Nanobody side chains at an acidic site on an endoglycosidase

A protein surface rich in carboxylates poses a chemical problem: a binder that covers these groups must compensate them for lost water while also fitting the nonpolar surface beside them. The site studied here, on the mannosyl-glycoprotein endo-beta-N-acetylglucosaminidase of Dielma fastidiosa, combines an acidic loop, a second loop of mixed character, and helices bearing leucine and aromatic side chains. The binder is a nanobody, and both chains are numbered sequentially, without an antibody numbering scheme. All structures are computed, and every judgement of binding rests on those predicted complexes, with nothing measured.

Target sequence: MSSAETRIDENHTPLDAISSRLTPLSGLEFYEMATDYGIDASFALATWAWETGWGTSELWLNSNNPAGITCGDVYCSYDSQKQGLQAMFNLMRYYVNELGRNTVASVREKWSESEDAEMIVQIMEEIHGPNKSS

Starting nanobody: QVQLVESGGGLVQAGGSLRLSCAASGFTFGVHRMAWYRQAPGKEREWVAAIRAPGGTTRYADSVKGRFTISRDNAKNTVYLQMNSLKPEDTAVYYCNVNFLTADEPDYEYWGQGTQVTVSA

Folding the sequences together gives this model.
């Protein structure tokens, strides 16, 4: 499904798809956050994975910042990974609720400085694929 | 206030090179994500290249890969677009762009006034 047709403004992803992947926090915690914020869990996980290189970026590891979110002219630093993820979900919810951006394409158009919405969809499709517990 | 000023455009023959500059002020350049876009007459504006902080990861539109290089100089608060092997279809006004990813006011973005690049056959 194209990024312009993939809705992200509610969770369509089952817990099993999330909990079988590498996630920030536990898979259950991540799933519950996505549901609580009204954001598709696979979109949120794909965004984190793409932005952090599956949790390997220095900004994620050292500052708990899942997407390069800025506070004024510096990167935000959060006290915990959960707080950083809450900021990411809050921003996604703002894009949906206040800017009317409810598809992968429309969110990534504002979120990203480059054309990467189809990459996000690819990662979402991998998240929904067969379990890869290695 | 945020300002972006492009320069370095001009007339060049096909196969030639140009280096565009975008001087930024009113924000700390090295933290924010910067991009180049272009708009040819009668066409919609299209993305060309982007550079991220930290680490300076770069990305390019397929039409310019291997020919264009985006870079930045944090000391000068300036981003560059080195354009090699220019073709007539690269003729456009080139724009520098910053798009802020912030929790408080996430709809902020800024554009420069543009610099004309004309590539003759």

Each candidate is made from the running best, initially the starting nanobody, and compared with it. Swaps are always in the binder, and the residues they contact belong to the target.

1. R33N+R52L+R59W+P106Y alters all three binding loops. Binder Arg33 in CDR1 and Arg52 in CDR2 both form salt bridges with target Glu51 and Glu113, and Arg52 also reaches Asp116. Arg59 lies against target Ser114, and Pro106 in CDR3 against Leu91 and Tyr94. Predicted binding is greatly reduced, and no reliable complex emerges. Removing so much positive charge opposite an acidic surface is a plausible cause, but the swaps cannot be separated.

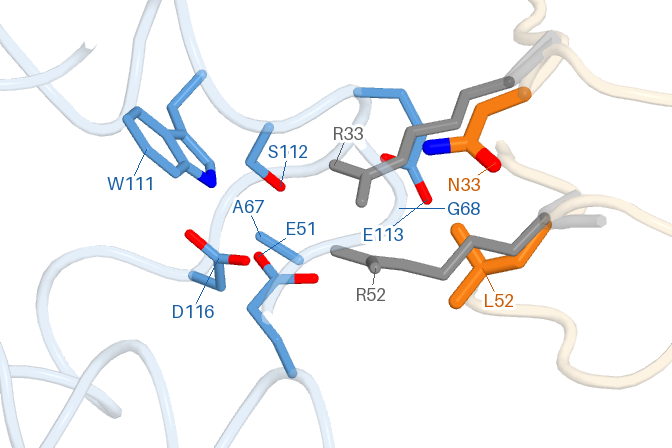
R33N and R52L are overlaid on the earlier pose near target Glu51, Glu113 and Asp116, with old side chains gray, new ones orange and target residues blue. Dashes in these pictures mark polar contacts in a single prediction; some don't hold up in repeat predictions, and the text doesn't count them.

2. N99S+D107A shortens two CDR3 residues. Binder Asn99 hydrogen-bonds to both the side chain and backbone of target Lys110, while Asp107 rests on target Leu99. The predicted effect is strongly negative. The binder cannot be placed with confidence; serine may be too short to reproduce the amide's bonds, though the alanine could also contribute.

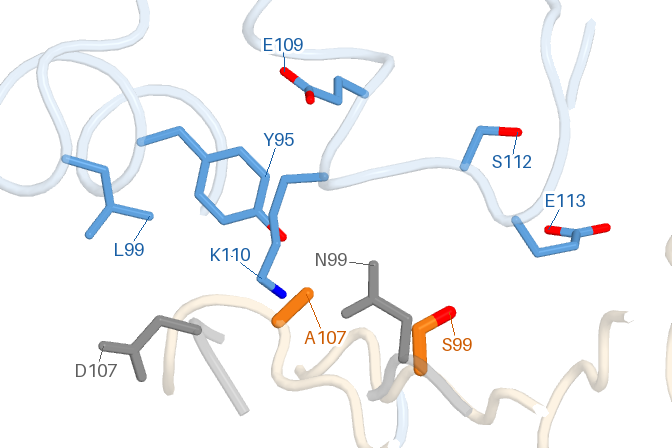
N99S and D107A are overlaid on the earlier pose beside target Leu99 and Lys110.

3. In F27L+R52L+P54G+T102P, binder Phe27 and Pro54 only graze target Asp73 and Tyr75, respectively. Arg52 holds its salt bridges, and Thr102 hydrogen-bonds to the backbone of target Thr70. Predicted binding is reduced, again without a dependable pose. Leucine cannot pair with carboxylates, and moving a proline from one loop to another may reshape both.

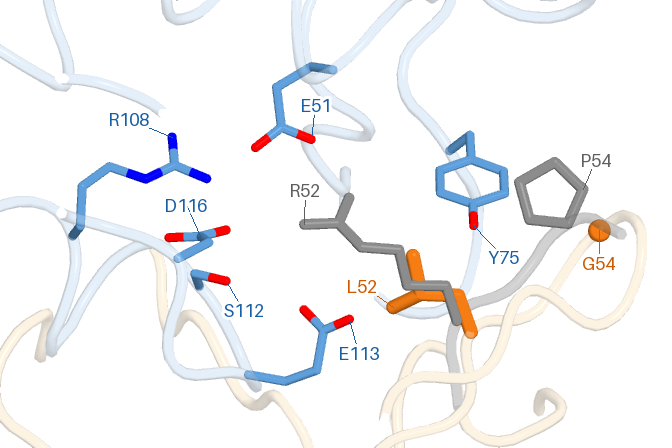
R52L and P54G are overlaid on the earlier pose near target Glu51, Tyr75, Glu113 and Asp116.

4. R52N changes only the CDR2 arginine that bridges target Glu51, Glu113 and Asp116 while lying near the like charge of target Arg108. The predicted effect is negative and large. No trustworthy pose remains, which suggests that a short, neutral amide cannot replace arginine's hold on this acidic cluster.

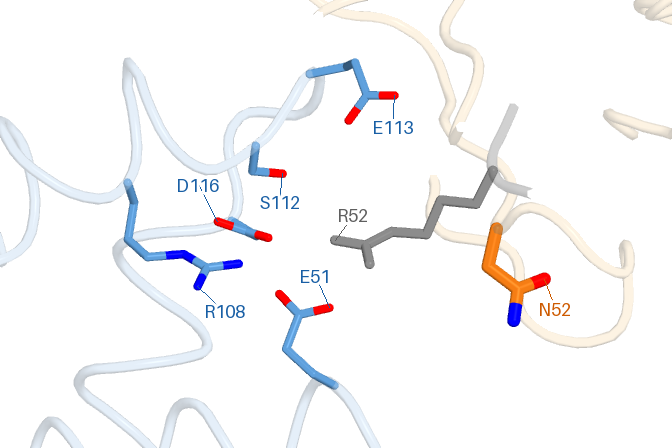
R52N is shown with target Glu51, Arg108, Glu113 and Asp116.

5. N97H acts at the base of CDR3, where binder Asn97 makes no consistent contact with the target. Predicted binding is improved, and this candidate becomes the running best. His97 hydrogen-bonds to target Glu113, and binder Val31 gains contact with target Thr70. The imidazole probably reaches a carboxylate that asparagine could not engage.

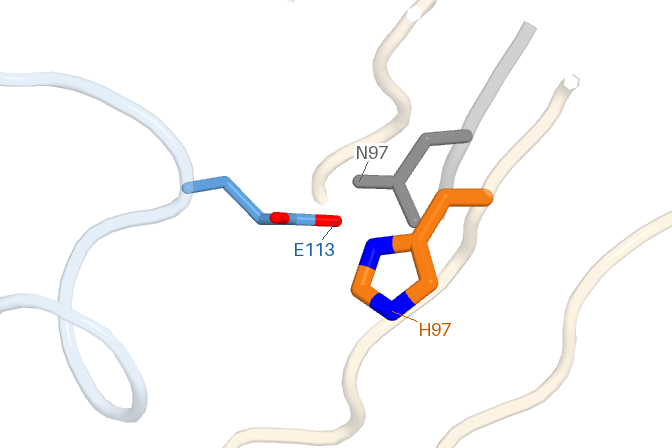
N97H is shown with target Glu113.

6. T28V+R33L places nonpolar side chains in CDR1. Binder Thr28 bonds through its backbone to target Asp73, while Arg33 pairs with target Glu51 and bonds to the backbone of Ala67 and Trp111. Predicted binding is sharply reduced, and the pose becomes uncertain. Leucine may bring bulk into a polar recess without any compensating bonds, although the valine's share is unknown.

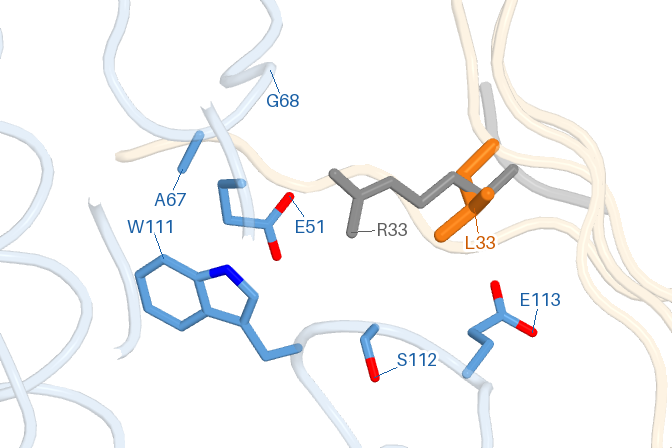
R33L is shown with target Glu51, Ala67, Trp111 and Glu113.

7. F27Y+N99E+L101D+D107V falls mostly in CDR3. Binder Asn99 engages target Lys110 and Glu113, and Leu101 nestles against Ile69, Leu91 and Trp111. Asp107 touches target Leu99, and Phe27 skims Asp73. The predicted effect is strongly negative, with no convincing complex. Likely liabilities are a charged aspartate in a hydrophobic pocket and a glutamate next to target Glu113.

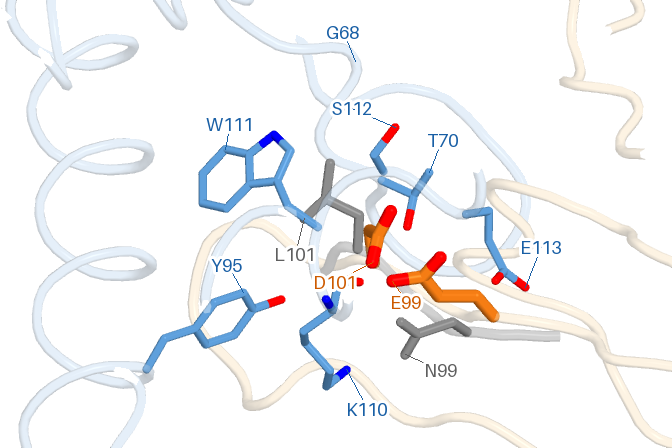
L101D and N99E are overlaid on the earlier pose among target Thr70, Lys110, Trp111 and Glu113.

8. F29I+V31I+R33P+Y108K chiefly alters CDR1. Binder Val31 sits against target Thr70, Val74 and Tyr75, and Arg33 holds Glu51 and the nearby backbone. Phe29 has no regular partner, and Tyr108 brushes target Lys110. Predicted binding is greatly improved, and all four swaps enter the running best. Ile31 extends its packing to target Asp73 and bonds through its backbone to Tyr75. Pro33 simply rests on target Glu113, Lys108 makes a backbone hydrogen bond to Lys110, and Ile29 remains uninvolved. Binder Leu101 and Pro106 now reach target Tyr95, while His32 loses Gly72 and Asp73. A closer overall fit may outweigh the lost salt bridge, but no single swap can take the credit.

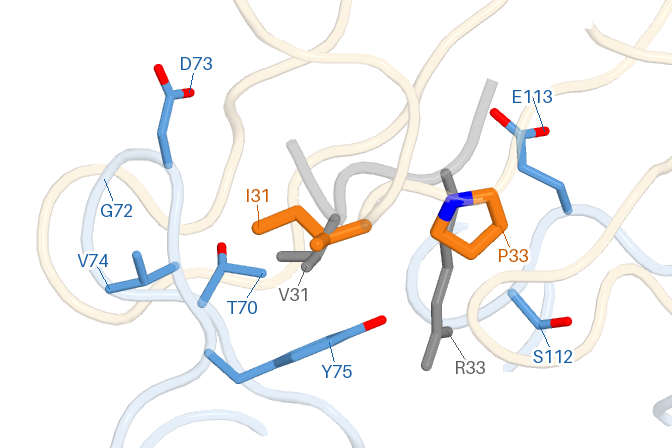
V31I and R33P are shown with target Thr70, Asp73, Val74, Tyr75 and Glu113.

9. P33A+T102S trims binder Pro33, which lies on target Glu113, and Thr102, which bonds to the backbone of target Thr70. The predicted effect is positive, so both swaps are carried forward. Ala33 keeps the Glu113 contact. Ser102 touches the target only lightly, but neighbouring Ala103 gains a backbone-to-backbone hydrogen bond with target Thr70, while binder Thr28 loses its bonds to Asp73. The smaller residues may let the two main chains settle together.

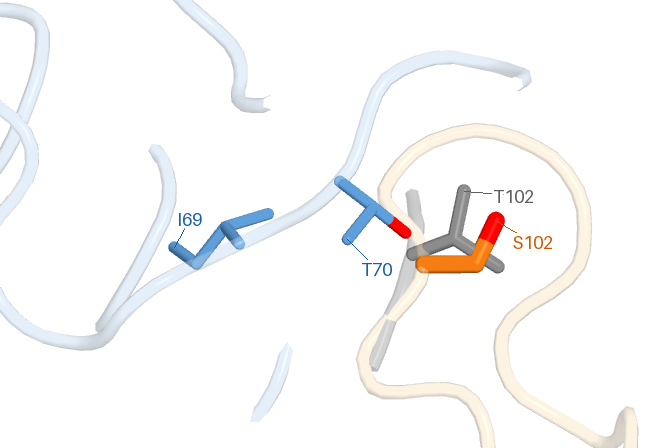
T102S is shown with target Ile69 and Thr70.

10. R59K+D104Y replaces binder Arg59, which hydrogen-bonds to the backbone of target Ser114 and Glu115, and Asp104, which skirts target Thr70 to Gly72. Predicted binding is much reduced. Lys59 still touches target Ser114 but makes neither bond, and Tyr104 leans on Cys71. Charge alone may be insufficient at position 59, where a guanidinium can span neighbouring carbonyls, although the tyrosine may share the blame.

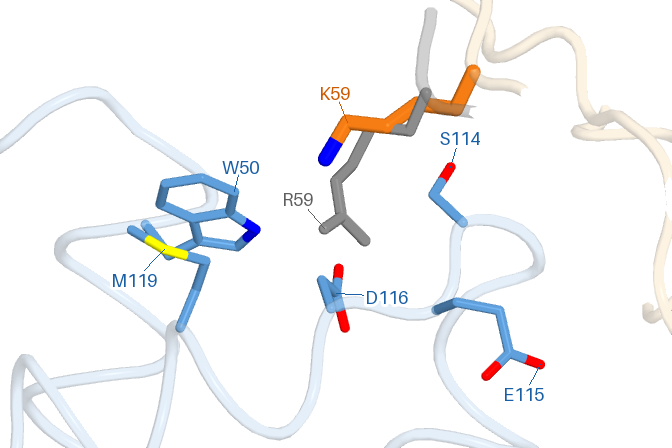
R59K is shown with target Ser114, Glu115 and Asp116.

11. I31R+R59A removes the isoleucine that covers target Thr70 and Asp73 to Tyr75, along with the arginine bonded to the backbone of Ser114 and Glu115. The predicted effect is negative. Arg31 retains target Val74 and Tyr75 and bonds to the Asp73 backbone, but gives up Thr70; Ala59 scarcely reaches Ser114. Either the altered packing or the lost backbone bonds could account for this.

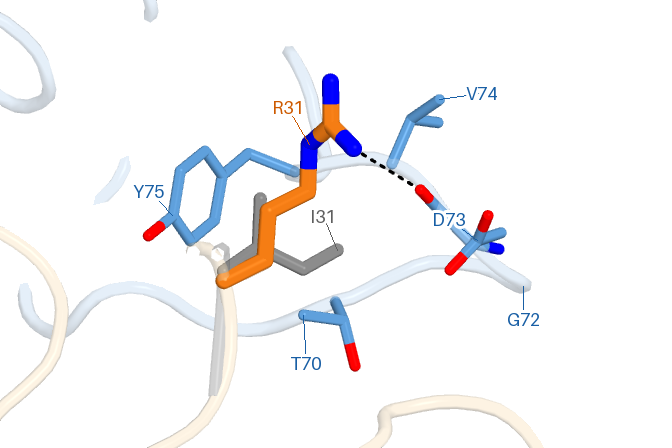
I31R is shown with target Thr70, Asp73, Val74 and Tyr75.

12. H97K+D107S exchanges binder His97, hydrogen-bonded to target Glu113, and Asp107, in contact with target Leu99. Predicted binding is reduced. Lys97 forms a salt bridge with Glu113, and Ser107 touches target Tyr94 instead. Meanwhile binder Asn99 loses its bonds to target Glu109 and Glu113, and Ile31 its bond to Tyr75. The new ion pair apparently does not make up for disturbing this network.

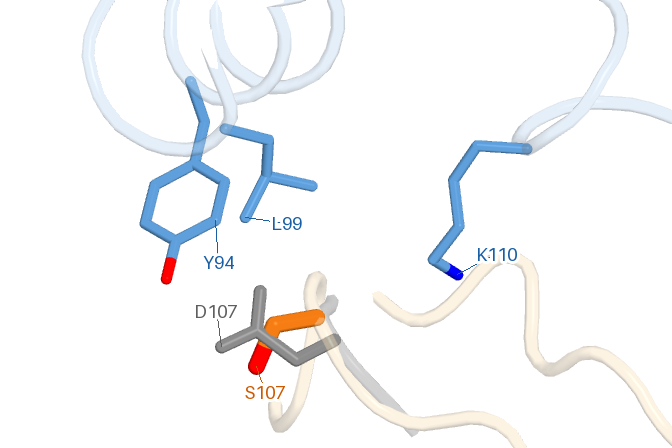
D107S is shown with target Tyr94, Leu99 and Lys110.

13. A50T+R52D concerns CDR2. Binder Ala50 fits against target Glu113 and Ser114, while Arg52 now lies on target Trp50 and pairs with Glu51. The predicted effect is strongly negative. Thr50 adds a hydrogen bond to the Glu113 backbone, but Asp52 finds no lasting partner, and binder Arg59 releases target Glu115. Reversing the charge opposite Glu51 is the likelier cause, with crowding by threonine also possible.

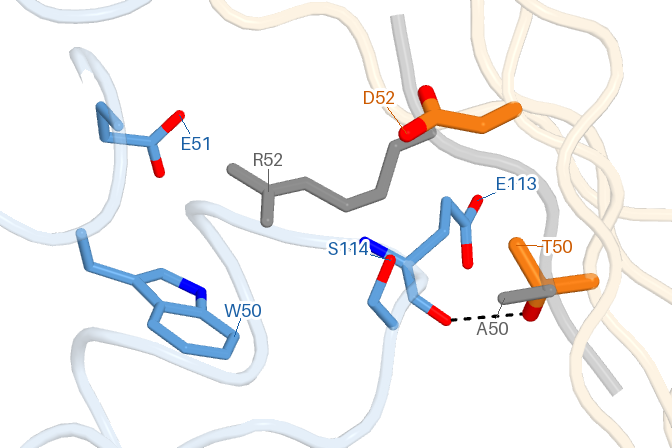
A50T and R52D are shown with target Trp50, Glu51, Glu113 and Ser114.

14. A33L enlarges the binder alanine that rests on target Glu113. Predicted binding is greatly reduced. Leu33 contacts both target Ser112 and Glu113, and binder Thr28 regains Asp73, so lost contacts do not explain the result. A branched hydrocarbon probably crowds this polar loop and screens it from water without offering a hydrogen bond.

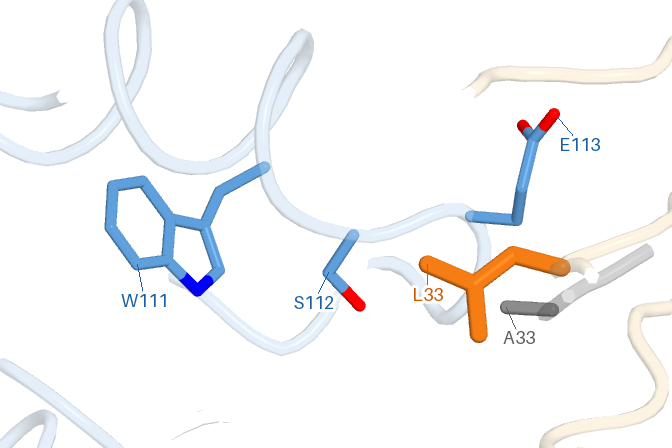
A33L is shown with target Trp111, Ser112 and Glu113.

15. A33R returns the starting residue to the same position, replacing alanine's simple contact with target Glu113. The predicted effect is negative. Arg33 recovers its salt bridge with target Glu51 and its bonds to the backbone of Ala67 and Trp111, so the contacts alone would suggest a gain. Taken with the previous candidate, this implies that space is limited here and that arginine's bonds only partly offset the cost of burying it.

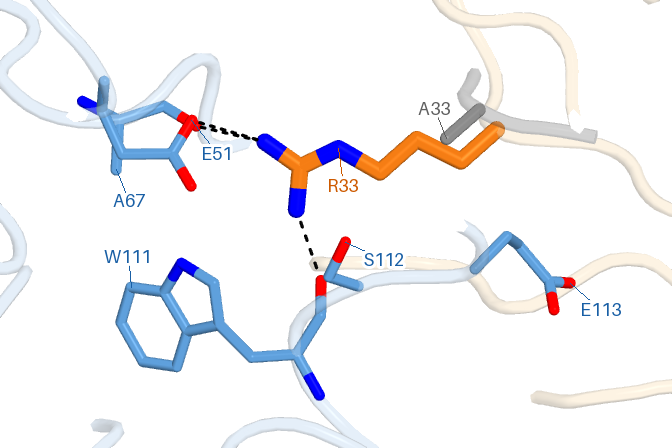
A33R is shown with target Glu51, Ala67, Trp111 and Glu113.

16. M34N+H97R+D107W+K108D replaces binder His97, bonded to target Glu113, and Asp107, resting on target Leu99. Met34 and Lys108 have only marginal contact with target Glu113 and Lys110, respectively. Predicted binding is reduced by a wide margin. Arg97 bridges target Glu109 and Glu113, Asp108 bonds through its backbone to Lys110, and Asn34 and Trp107 hardly engage. Binder Leu101 and Pro106 lose target Tyr95, and Asn99 trades a bond to Lys110 for one to Glu113. CDR3 seems to be displaced, and losing a normally buried methionine may also unsettle CDR1.

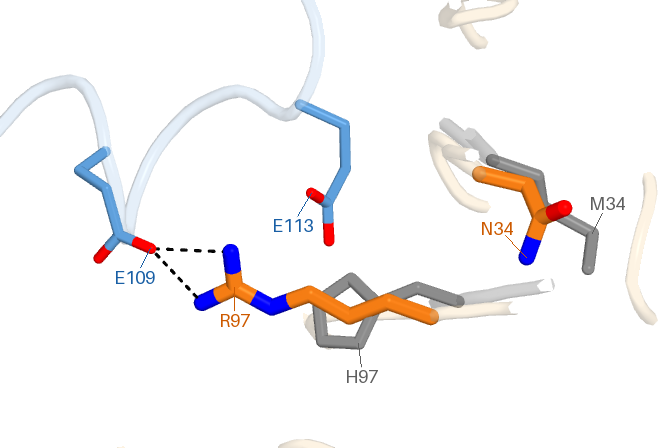
H97R and M34N are shown with target Glu109 and Glu113.

17. I31A+A50L shrinks the binder residue covering target Thr70 to Tyr75 and enlarges the one against Glu113 and Ser114. The predicted effect is negative and large. Ala31 keeps only Tyr75, and Leu50 meets Glu113 and Glu115. Binder His32 loses target Thr70, and framework Trp47 loses its bond to Glu113 and its contact with Ser114. Alanine probably underfills one patch while leucine pushes the framework away from the other.

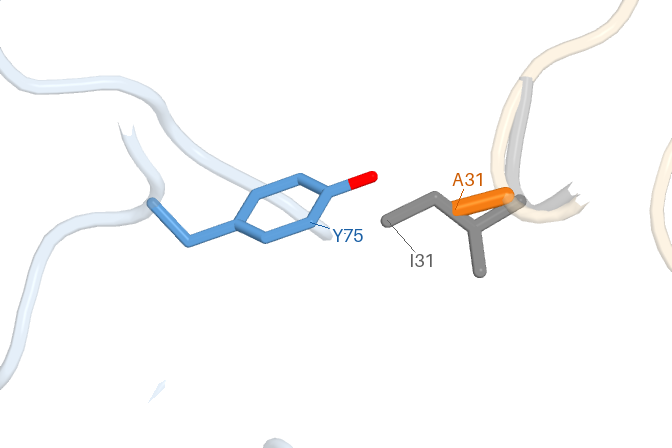
I31A is shown beside target Tyr75, with the old binder overlaid on the new pose.

18. T28Y+I31V+R52H+P54I spans CDR1 and CDR2. Binder Thr28 grazes target Asp73, Ile31 covers Thr70 and Asp73 to Tyr75, Arg52 engages Trp50 and Glu51, and Pro54 lies on target Leu59 and Tyr75. Predicted binding is essentially unchanged, and the running best stands. Val31 and Ile54 preserve their predecessors' packing, Tyr28 engages target Asp73, and His52 bonds to Ser114 in place of the salt bridge. Binder Asn99 loses a bond to target Lys110. Gains and losses may cancel, so Arg52 appears replaceable in this setting.

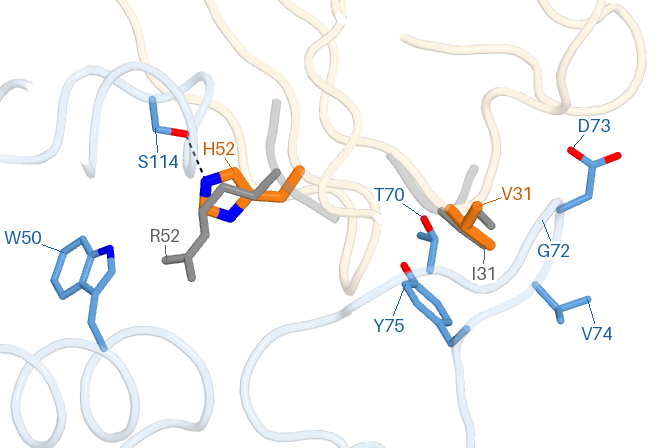
I31V and R52H are shown with target Trp50, Thr70, Val74, Tyr75 and Ser114.

The best design overall is candidate 9, which differs from the start by F29I+V31I+R33A+N97H+T102S+Y108K. Its predicted binding is greatly improved over the starting nanobody, and its interface is modelled with confidence.

Final nanobody: QVQLVESGGGLVQAGGSLRLSCAASGFTIGIHAMAWYRQAPGKEREWVAAIRAPGGTTRYADSVKGRFTISRDNAKNTVYLQMNSLKPEDTAVYYCHVNFLSADEPDKEYWGQGTQVTVSA

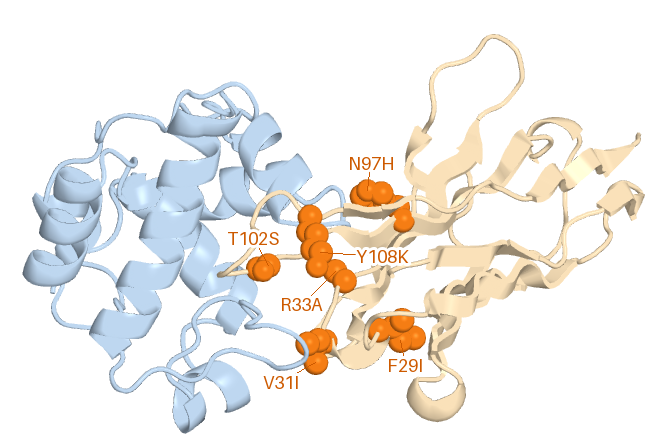
The final complex is shown with the target pale blue, the binder pale orange and side chains that differ from the start as orange spheres.

The predictions favor a binder that fits closely around target Glu113. Single swaps support alanine at binder position 33 and histidine at 97. Combined swaps suggest keeping Ala50 small, beside framework Trp47, and retaining Arg59 for the backbone of target Ser114 and Glu115. Arg52 suits target Glu51, with histidine tolerated in one combination. Elsewhere the models favor isoleucine or valine at binder position 31 against target Val74 and Tyr75, and an amide at 99 for Lys110. Binder Leu101 and Pro106 supply nonpolar surface for the patch around target Leu91 and Tyr95, while the CDR3 backbone pairs with Thr70.

The predictions disfavor bulk at binder position 33, asparagine at 52 and, less certainly, a large residue at 50 or an acid at 52, 99 or 101. Although the site is acidic, candidates that add a salt bridge from position 33 or 97 all have reduced predicted binding, so the models favor close fit and well-placed hydrogen bonds over additional positive charge.